# Designing a minibinder for the selenium metabolism protein YedF

The target is YedF, a sulfurtransferase-like selenium metabolism protein from Heliobacteriaceae.

Target sequence: MSKETGAAAGTESPVMEEGLVGLSTTFAVQENALLLMTADRLGRGDDDLGRVLVKSFLYTLSQADMIPKTVIFLNSGVKLACEGSETLQSLLALQERGAEILSCGTCLDFFRLKDKLVAGKVSNMYAIVDMLNRSSHVVTL

Starting binder: GYEEEIDRRIEEYASKMSERDAREMRAFLAPFVELYKELWREGGLSEKEARSMYENLMSEMEYFARKRAQ

Backbone model:
């Protein structure tokens, strides 16, 4: 008969024990999930609040059990992946866990940030649209 | 300059396509071409920045052409 005693103690190993041993698997990358971020702040309304929220969102995402396979930045969102951004550590953590980080080349050119990109790599509009069309789960912020 | 060069390259690629594909490529590229031409005309770009913009337009066009050849 299985001993149910000390179940909490006997299972003290974090629920993440398997993830700690896996290759890139601190749980999972959702292969067909794409996160599209179109601004350097989250939501419309107050810009100062939006900047707080985007930092909180990306940090929380970088700690989540499931992360999207692809994160794409458009427009002012490309700033989040560039030098000076407070979100860089979160993006680098996502990248280390296997997420592909992409930034719109036209957008980087417009903001004069092409040489300042730190997280991820440059992509182009045709490729971005192609990826959006192939993804079964797209979240736009 | 890059304005004339990109026009020449678009013509080069368009000449190797069907009339329909060339028309669609020009429509796809037009907003990017107009933006970059404005930026090149405004001045204040380093040569590296101006070249980067040209290379990005080339990338967009090359990707379009590759996909249509498939």
């Amino acid at each position: 008969m299985s001993k149910e005693t000390g179940a909490a103690a006997g299972t003290e190993s974090p629920v993440m024990e398997e993830g700690l041993v896996g290759l890139s698997t601190t749980f999972a990358v959702q292969e067909n999930a794409l996160l599209l971020m179109t601004a350097d702040r989250l939501g419309r309304g107050d810009d100062d609040l939006g900047r707080v929220l985007v930092k909180s969102f990306l940090y929380t995402l970088s700690q989540a059990d499931m992360i999207p396979k692809t994160v794409i930045f458009l427009n002012s969102g490309v700033k989040l992946a560039c030098e000076g951004s407070e979100t860089l550590q979160s993006l680098l953590a996502l990248q280390e866990r296997g997420a592909e980080i992409l930034s719109c080349g036209t957008c980087l050119d417009f903001f004069r940030l092409k040489d300042k990109l730190v997280a991820g790599k440059v992509s182009n509009m045709y490729a971005i649209v192609d990826m959006l069309n192939r993804s079964s789960h797209v979240v736009t912020l | 300059g890059y304005e004339e060069e990109i026009d020449r390259r678009i013509e080069e690629y368009a000449s190797k396509m069907s009339e329909r594909d060339a028309r669609e490529m020009r429509a796809f590229l037009a907003p990017f071409v107009e933006l970059y031409k404005e930026l090149w005309r405004e001045g204040g770009l380093s040569e590296k920045e101006a070249r980067s913009m040209y290379e990005n337009l080339m990338s967009e066009m090359e990707y379009f052409a590759r996909k249509r050849a498939q």

All structures and binding outcomes here are computed predictions, and none has been measured.

## 1. S52N

Ser52, on the binder's third helix, hydrogen-bonds to the target's Asp109 and Lys114. Does S52N make a better binder than the starting design?

Yes, it is predicted to. Asn52 rests against Lys114 and hydrogen-bonds to the target's Asp115, which also gains contact with the binder's Lys48. The longer amide probably reaches this charged loop more comfortably. S52N is carried forward.

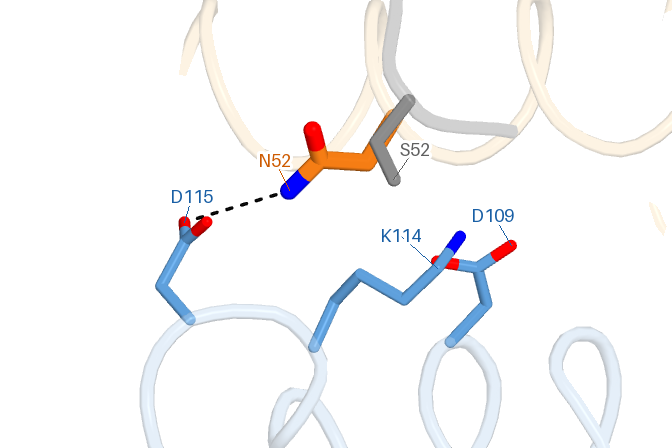
S52N beside the target's Asp109, Lys114 and Asp115, with the old side chain gray, the new one orange and target residues blue. Here and below, any dashes link polar atoms that lie close in one sampled model; the text counts only contacts that most of the models share.

## 2. M25F

Met25, on the binder's second helix, has no consistent contact with the target. How does M25F compare in affinity with the best design so far?

The predictions match closely. Phenylalanine makes no lasting contact either, so the ring apparently has nothing to grip. Met25 stays.

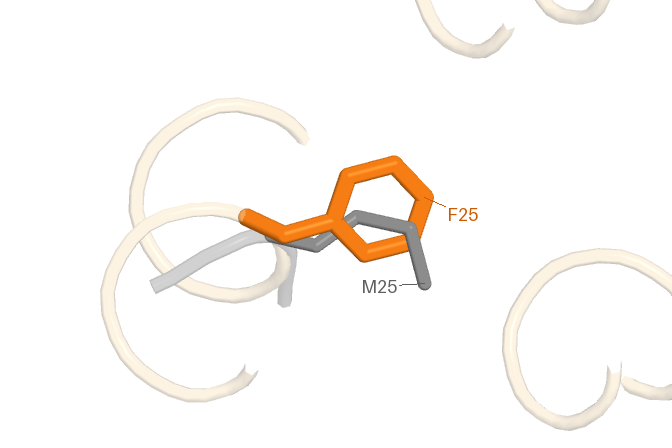
M25F, with no target residue close enough to be drawn.

## 3. N52W

Back at binder position 52, asparagine touches the target's Lys114 and hydrogen-bonds to Asp115. Is there a binding penalty for N52W?

None is predicted, and no bonus either. Tryptophan lies against both residues, but the hydrogen bond goes, as does the close fit of the binder's Lys48 against Asp115. Broader contact may just offset those losses. Asn52 stays.

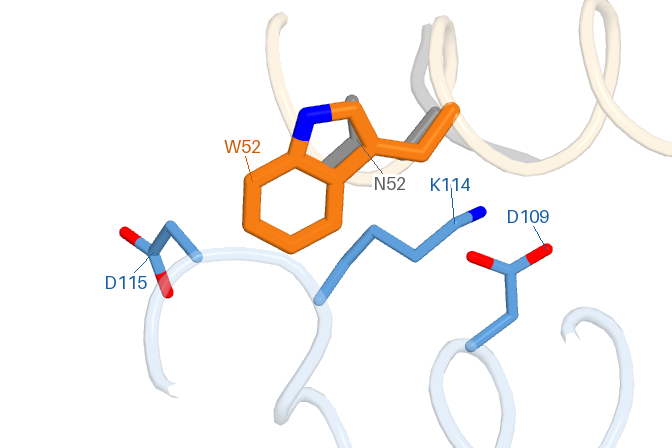
N52W near the target's Asp109, Lys114 and Asp115.

## 4. E49K

Glu49, on the binder's third helix, lies against the target's Arg112. Does E49K improve on the best design so far?

No, it is predicted to bind far more poorly. The complex cannot be modelled reliably, so the new contacts are unknown. Putting a positive charge beside arginine probably turns attraction into repulsion. Glu49 stays.

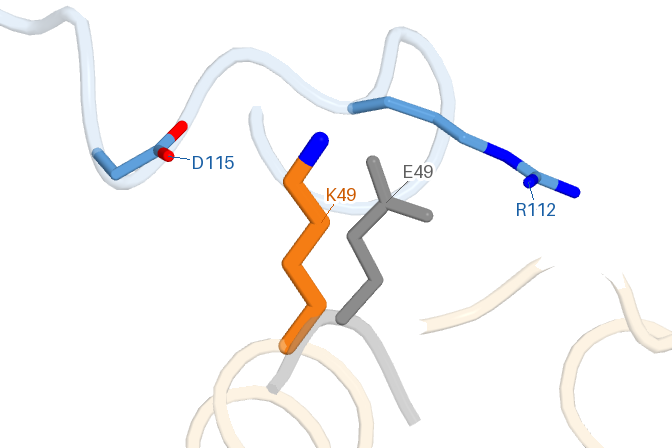
E49K near the target's Arg112 and Asp115.

## 5. M53G

One helical turn along, the binder's Met53 leans on the target's Asp109. Where does M53G stand in affinity?

About level with the best design so far, by prediction. Glycine only grazes Asp109, which suggests that methionine's contact contributes little. With nothing gained, Met53 stays.

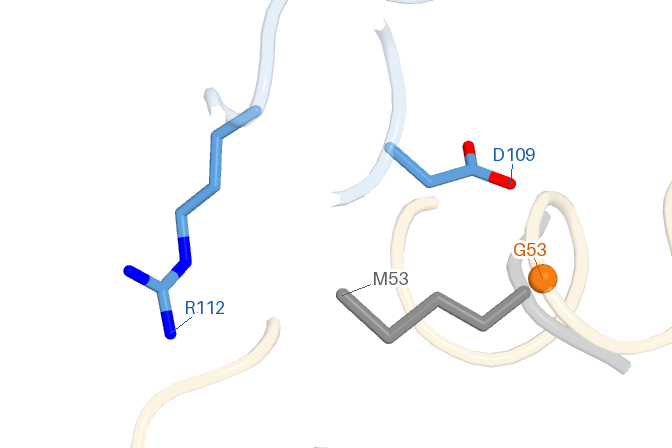
M53G near the target's Asp109 and Arg112.

## 6. M53I

M53I replaces that same flexible binder methionine, beside the target's Asp109, with a branched side chain. Does binding pay a price?

Yes, a large predicted one, and no dependable binding arrangement emerges. Since glycine is tolerated, losing methionine is an unlikely cause. Isoleucine branches next to the backbone and may crowd a spot where methionine can bend away. The substitution is dropped.

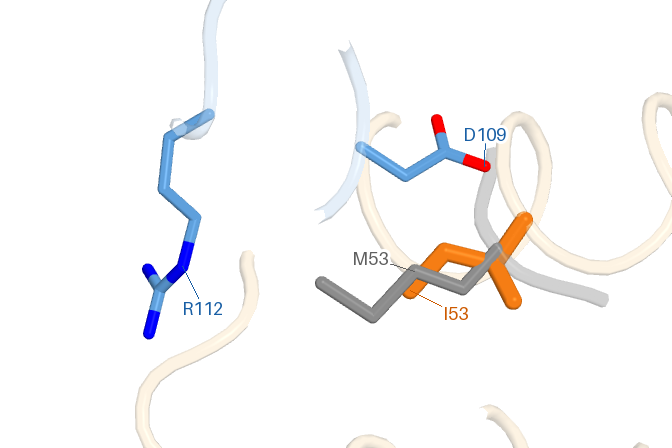
M53I near the target's Asp109 and Arg112.

## 7. N56Y

Asn56, midway along the binder's third helix, sits against the target's Gly105 and hydrogen-bonds to Thr106. Is the N56Y design a stronger binder?

No, it is expected to be far weaker, and its placement on the target is uncertain. Contact with a glycine implies a close approach to the target's backbone, probably leaving no room for a tyrosine ring. Asn56 stays.

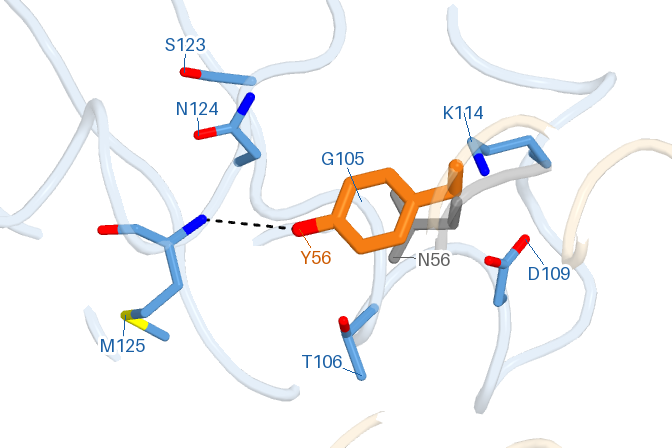
N56Y among target residues including Gly105, Thr106, Asp109 and Asn124.

## 8. Y36F

Tyr36, on the binder's second helix, touches the target's Thr106 and Asp109 and hydrogen-bonds to the latter. How does Y36F measure up?

Its predicted affinity falls far short of the best design so far, with no trustworthy model of the complex. Only a hydroxyl has been removed, which points to the hydrogen bond with Asp109 as an anchor. Tyr36 stays.

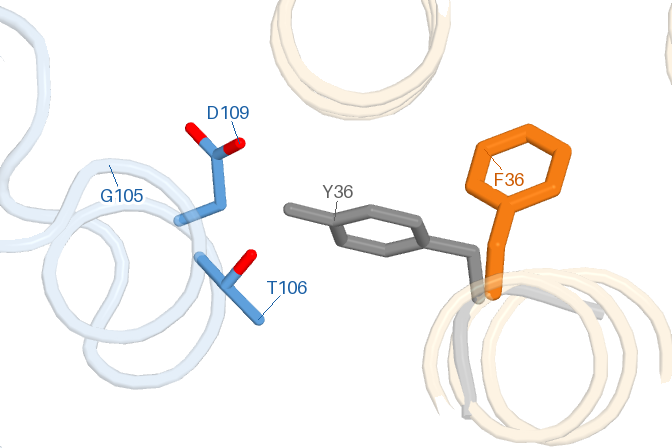
Y36F near the target's Gly105, Thr106 and Asp109.

## 9. K67A

Near the binder's C-terminus, Lys67 rests on the target's Tyr126, close to the like charge of Arg134. Does K67A cost any binding?

The prediction shows neither cost nor gain. Alanine still touches Tyr126, so the long side chain seems dispensable, and easing any repulsion brings no evident reward. Lys67 stays.

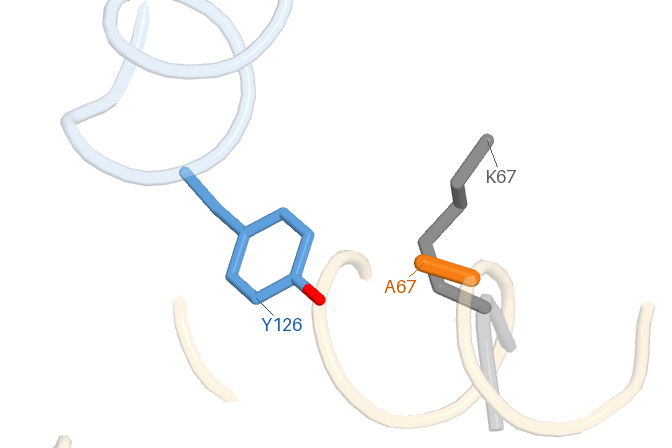
K67A beside the target's Tyr126.

## 10. E49R

E49R returns to the binder glutamate that lies against the target's Arg112. Is this version better than the best design so far?

No, its predicted binding is far poorer, and the model cannot place it with confidence. Lysine and arginine now give the same result, strengthening the inference that Arg112 disfavors a positive neighbor. Glu49 stays.

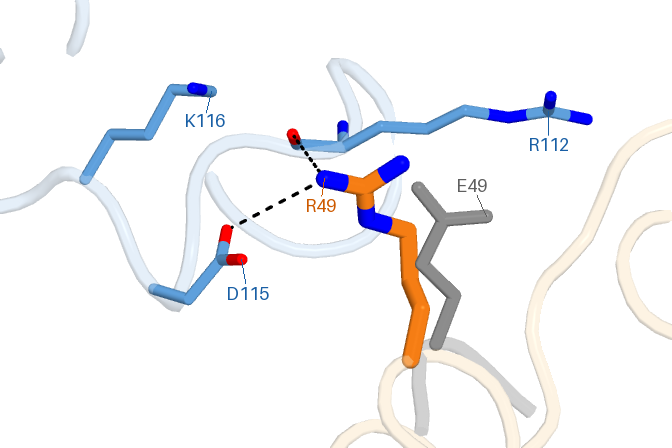
E49R near the target's Arg112, Asp115 and Lys116.

## 11. L39N

Leu39, on the binder's second helix, only brushes the target's Phe110. How does the affinity of L39N compare?

It is predicted to fall short of the best design so far. Asparagine gains a hydrogen bond to the target's Arg112, so the contacts alone do not explain the decline. Leucine may help hold the binder's helices together, and asparagine is also less comfortable in a helix. Leu39 stays.

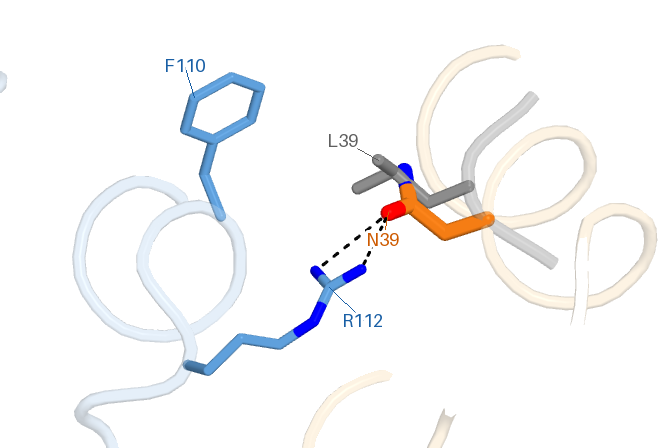
L39N near the target's Phe110 and Arg112.

## 12. K67R

K67R keeps the positive charge of the binder's Lys67, which touches the target's Tyr126 and sits near Arg134. Is there a penalty?

No, nor any predicted benefit. Arginine keeps the Tyr126 contact and adds a salt bridge to the target's Asp130, but remains close to Arg134. Together with the alanine result, this suggests that charge matters little here. Lys67 stays.

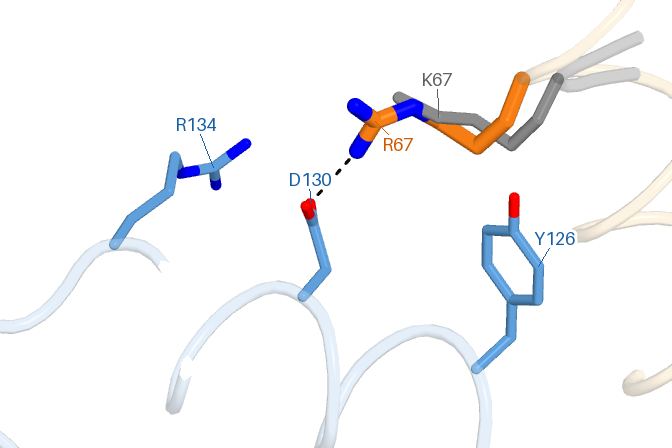
K67R near the target's Tyr126, Asp130 and Arg134.

## 13. E60N

Glu60, on the binder's third helix, contacts the target's Asn124 and Met125 and hydrogen-bonds to the Met125 backbone. Does E60N make a better binder?

Yes, according to the prediction. Asn60 makes only glancing contact with the target's Thr106 and Asn124, so added contacts cannot explain it. Perhaps a shorter, neutral side chain is easier to shield from water than a carboxylate. E60N joins S52N in the best design so far.

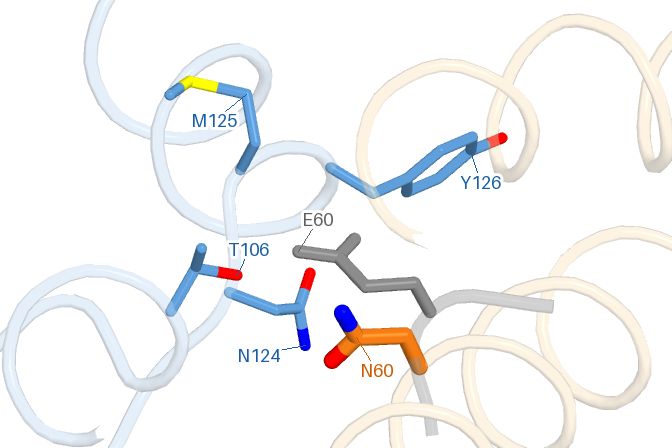
E60N near the target's Thr106, Asn124, Met125 and Tyr126.

## 14. F32D

Phe32, on the binder's second helix, lies against the target's Thr106 and Met125. How does F32D fare against the best design so far?

It comes out ahead in predicted affinity. Aspartate gives up Met125 but keeps touching Thr106 and hydrogen-bonds to it. The binder's Asn60 also settles against the target's Asn124, while the binder's Tyr63 loses that contact. Threonine's hydroxyl may prefer a polar partner to a ring. F32D is carried forward, though it has only been tried with Asn60 present.

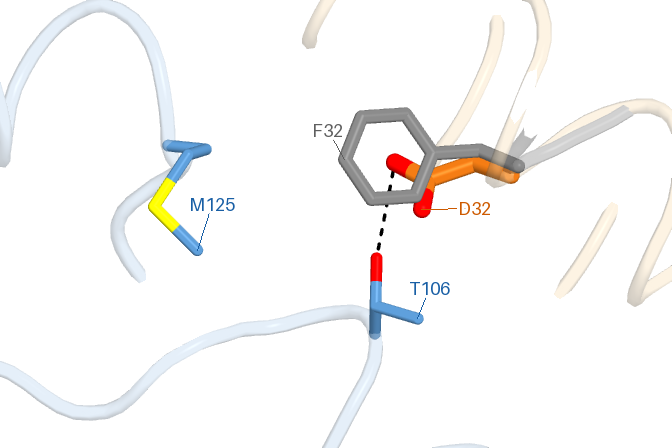
F32D near the target's Thr106 and Met125.

## 15. L35A

Leu35, on the binder's second helix, sits against the target's Phe110. Does L35A carry a binding penalty?

Yes, the prediction shows one. Alanine makes no sustained contact with the target, probably because a methyl group cannot reach the ring. Leu35 stays.

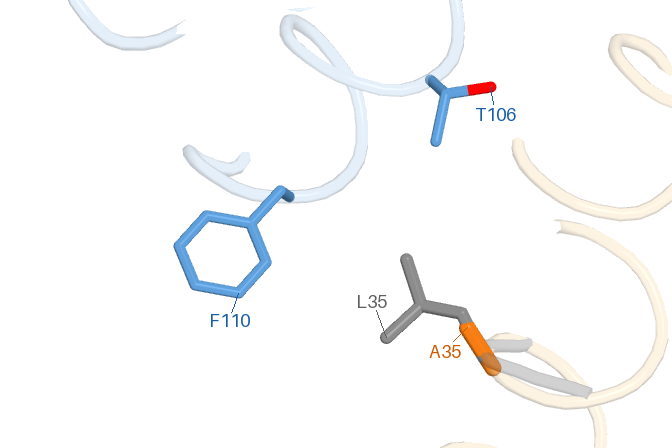
L35A near the target's Thr106 and Phe110.

## 16. L35V

L35V puts a branched, nonpolar side chain in place of the binder leucine that meets the target's Phe110. Is it a better binder than the best design so far?

No, it is predicted to be poorer. Valine, like alanine, loses the Phe110 contact, suggesting that this position needs reach as well as nonpolar character. Leu35 stays.

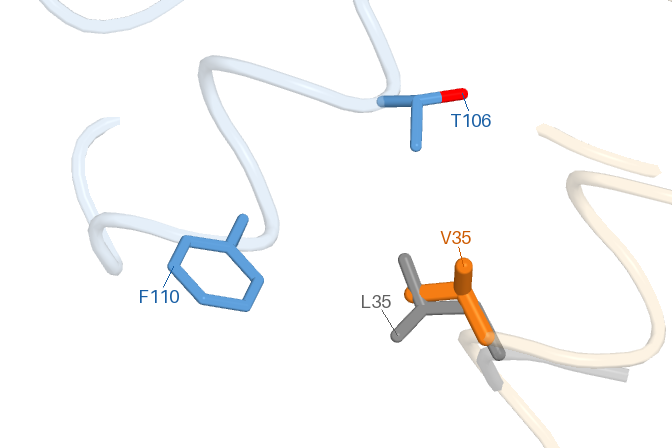
L35V near the target's Thr106 and Phe110.

## What this target wants from a binder

The best design overall is F32D/S52N/E60N, predicted to bind far better than the starting design, with a confidently modelled interface.

Final binder: GYEEEIDRRIEEYASKMSERDAREMRAFLAPDVELYKELWREGGLSEKEARNMYENLMSNMEYFARKRAQ

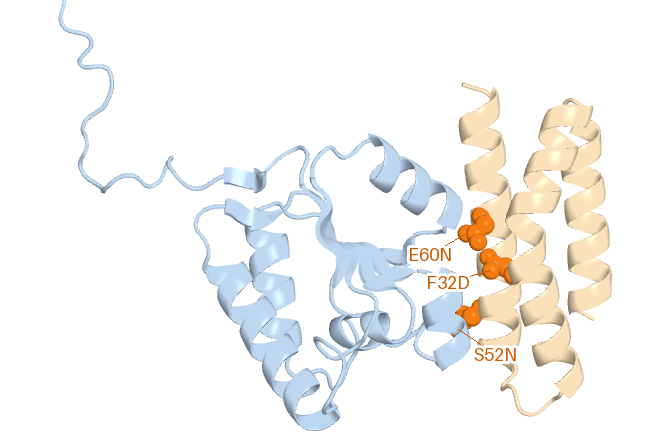
The final complex, with the target pale blue, the binder pale orange and side chains that differ from the start shown as orange spheres.

The predictions favor precise polar partners around the target's Gly105, Thr106 and Asp109: the binder's Tyr36 with its hydroxyl, Asp32 and a compact Asn56. Along the target's charged loop, they favor Glu49 facing Arg112 and Asn52 by Lys114 and Asp115, though tryptophan does about as well at 52. At binder position 60, opposite the target's Asn124, neutral asparagine is preferred to glutamate.

Leucine is favored at binder position 35, where it reaches the target's Phe110, and over asparagine at 39. The binder's Phe28, Tyr63 and Phe64 gather around the target's Tyr126, but their importance is untested. Binder positions 25 and 67 seem indifferent to the substitutions tried.

The predictions argue most strongly against a positive charge at binder position 49, isoleucine at 53, a bulky ring at 56 and losing the hydroxyl at 36, and also against shortening Leu35.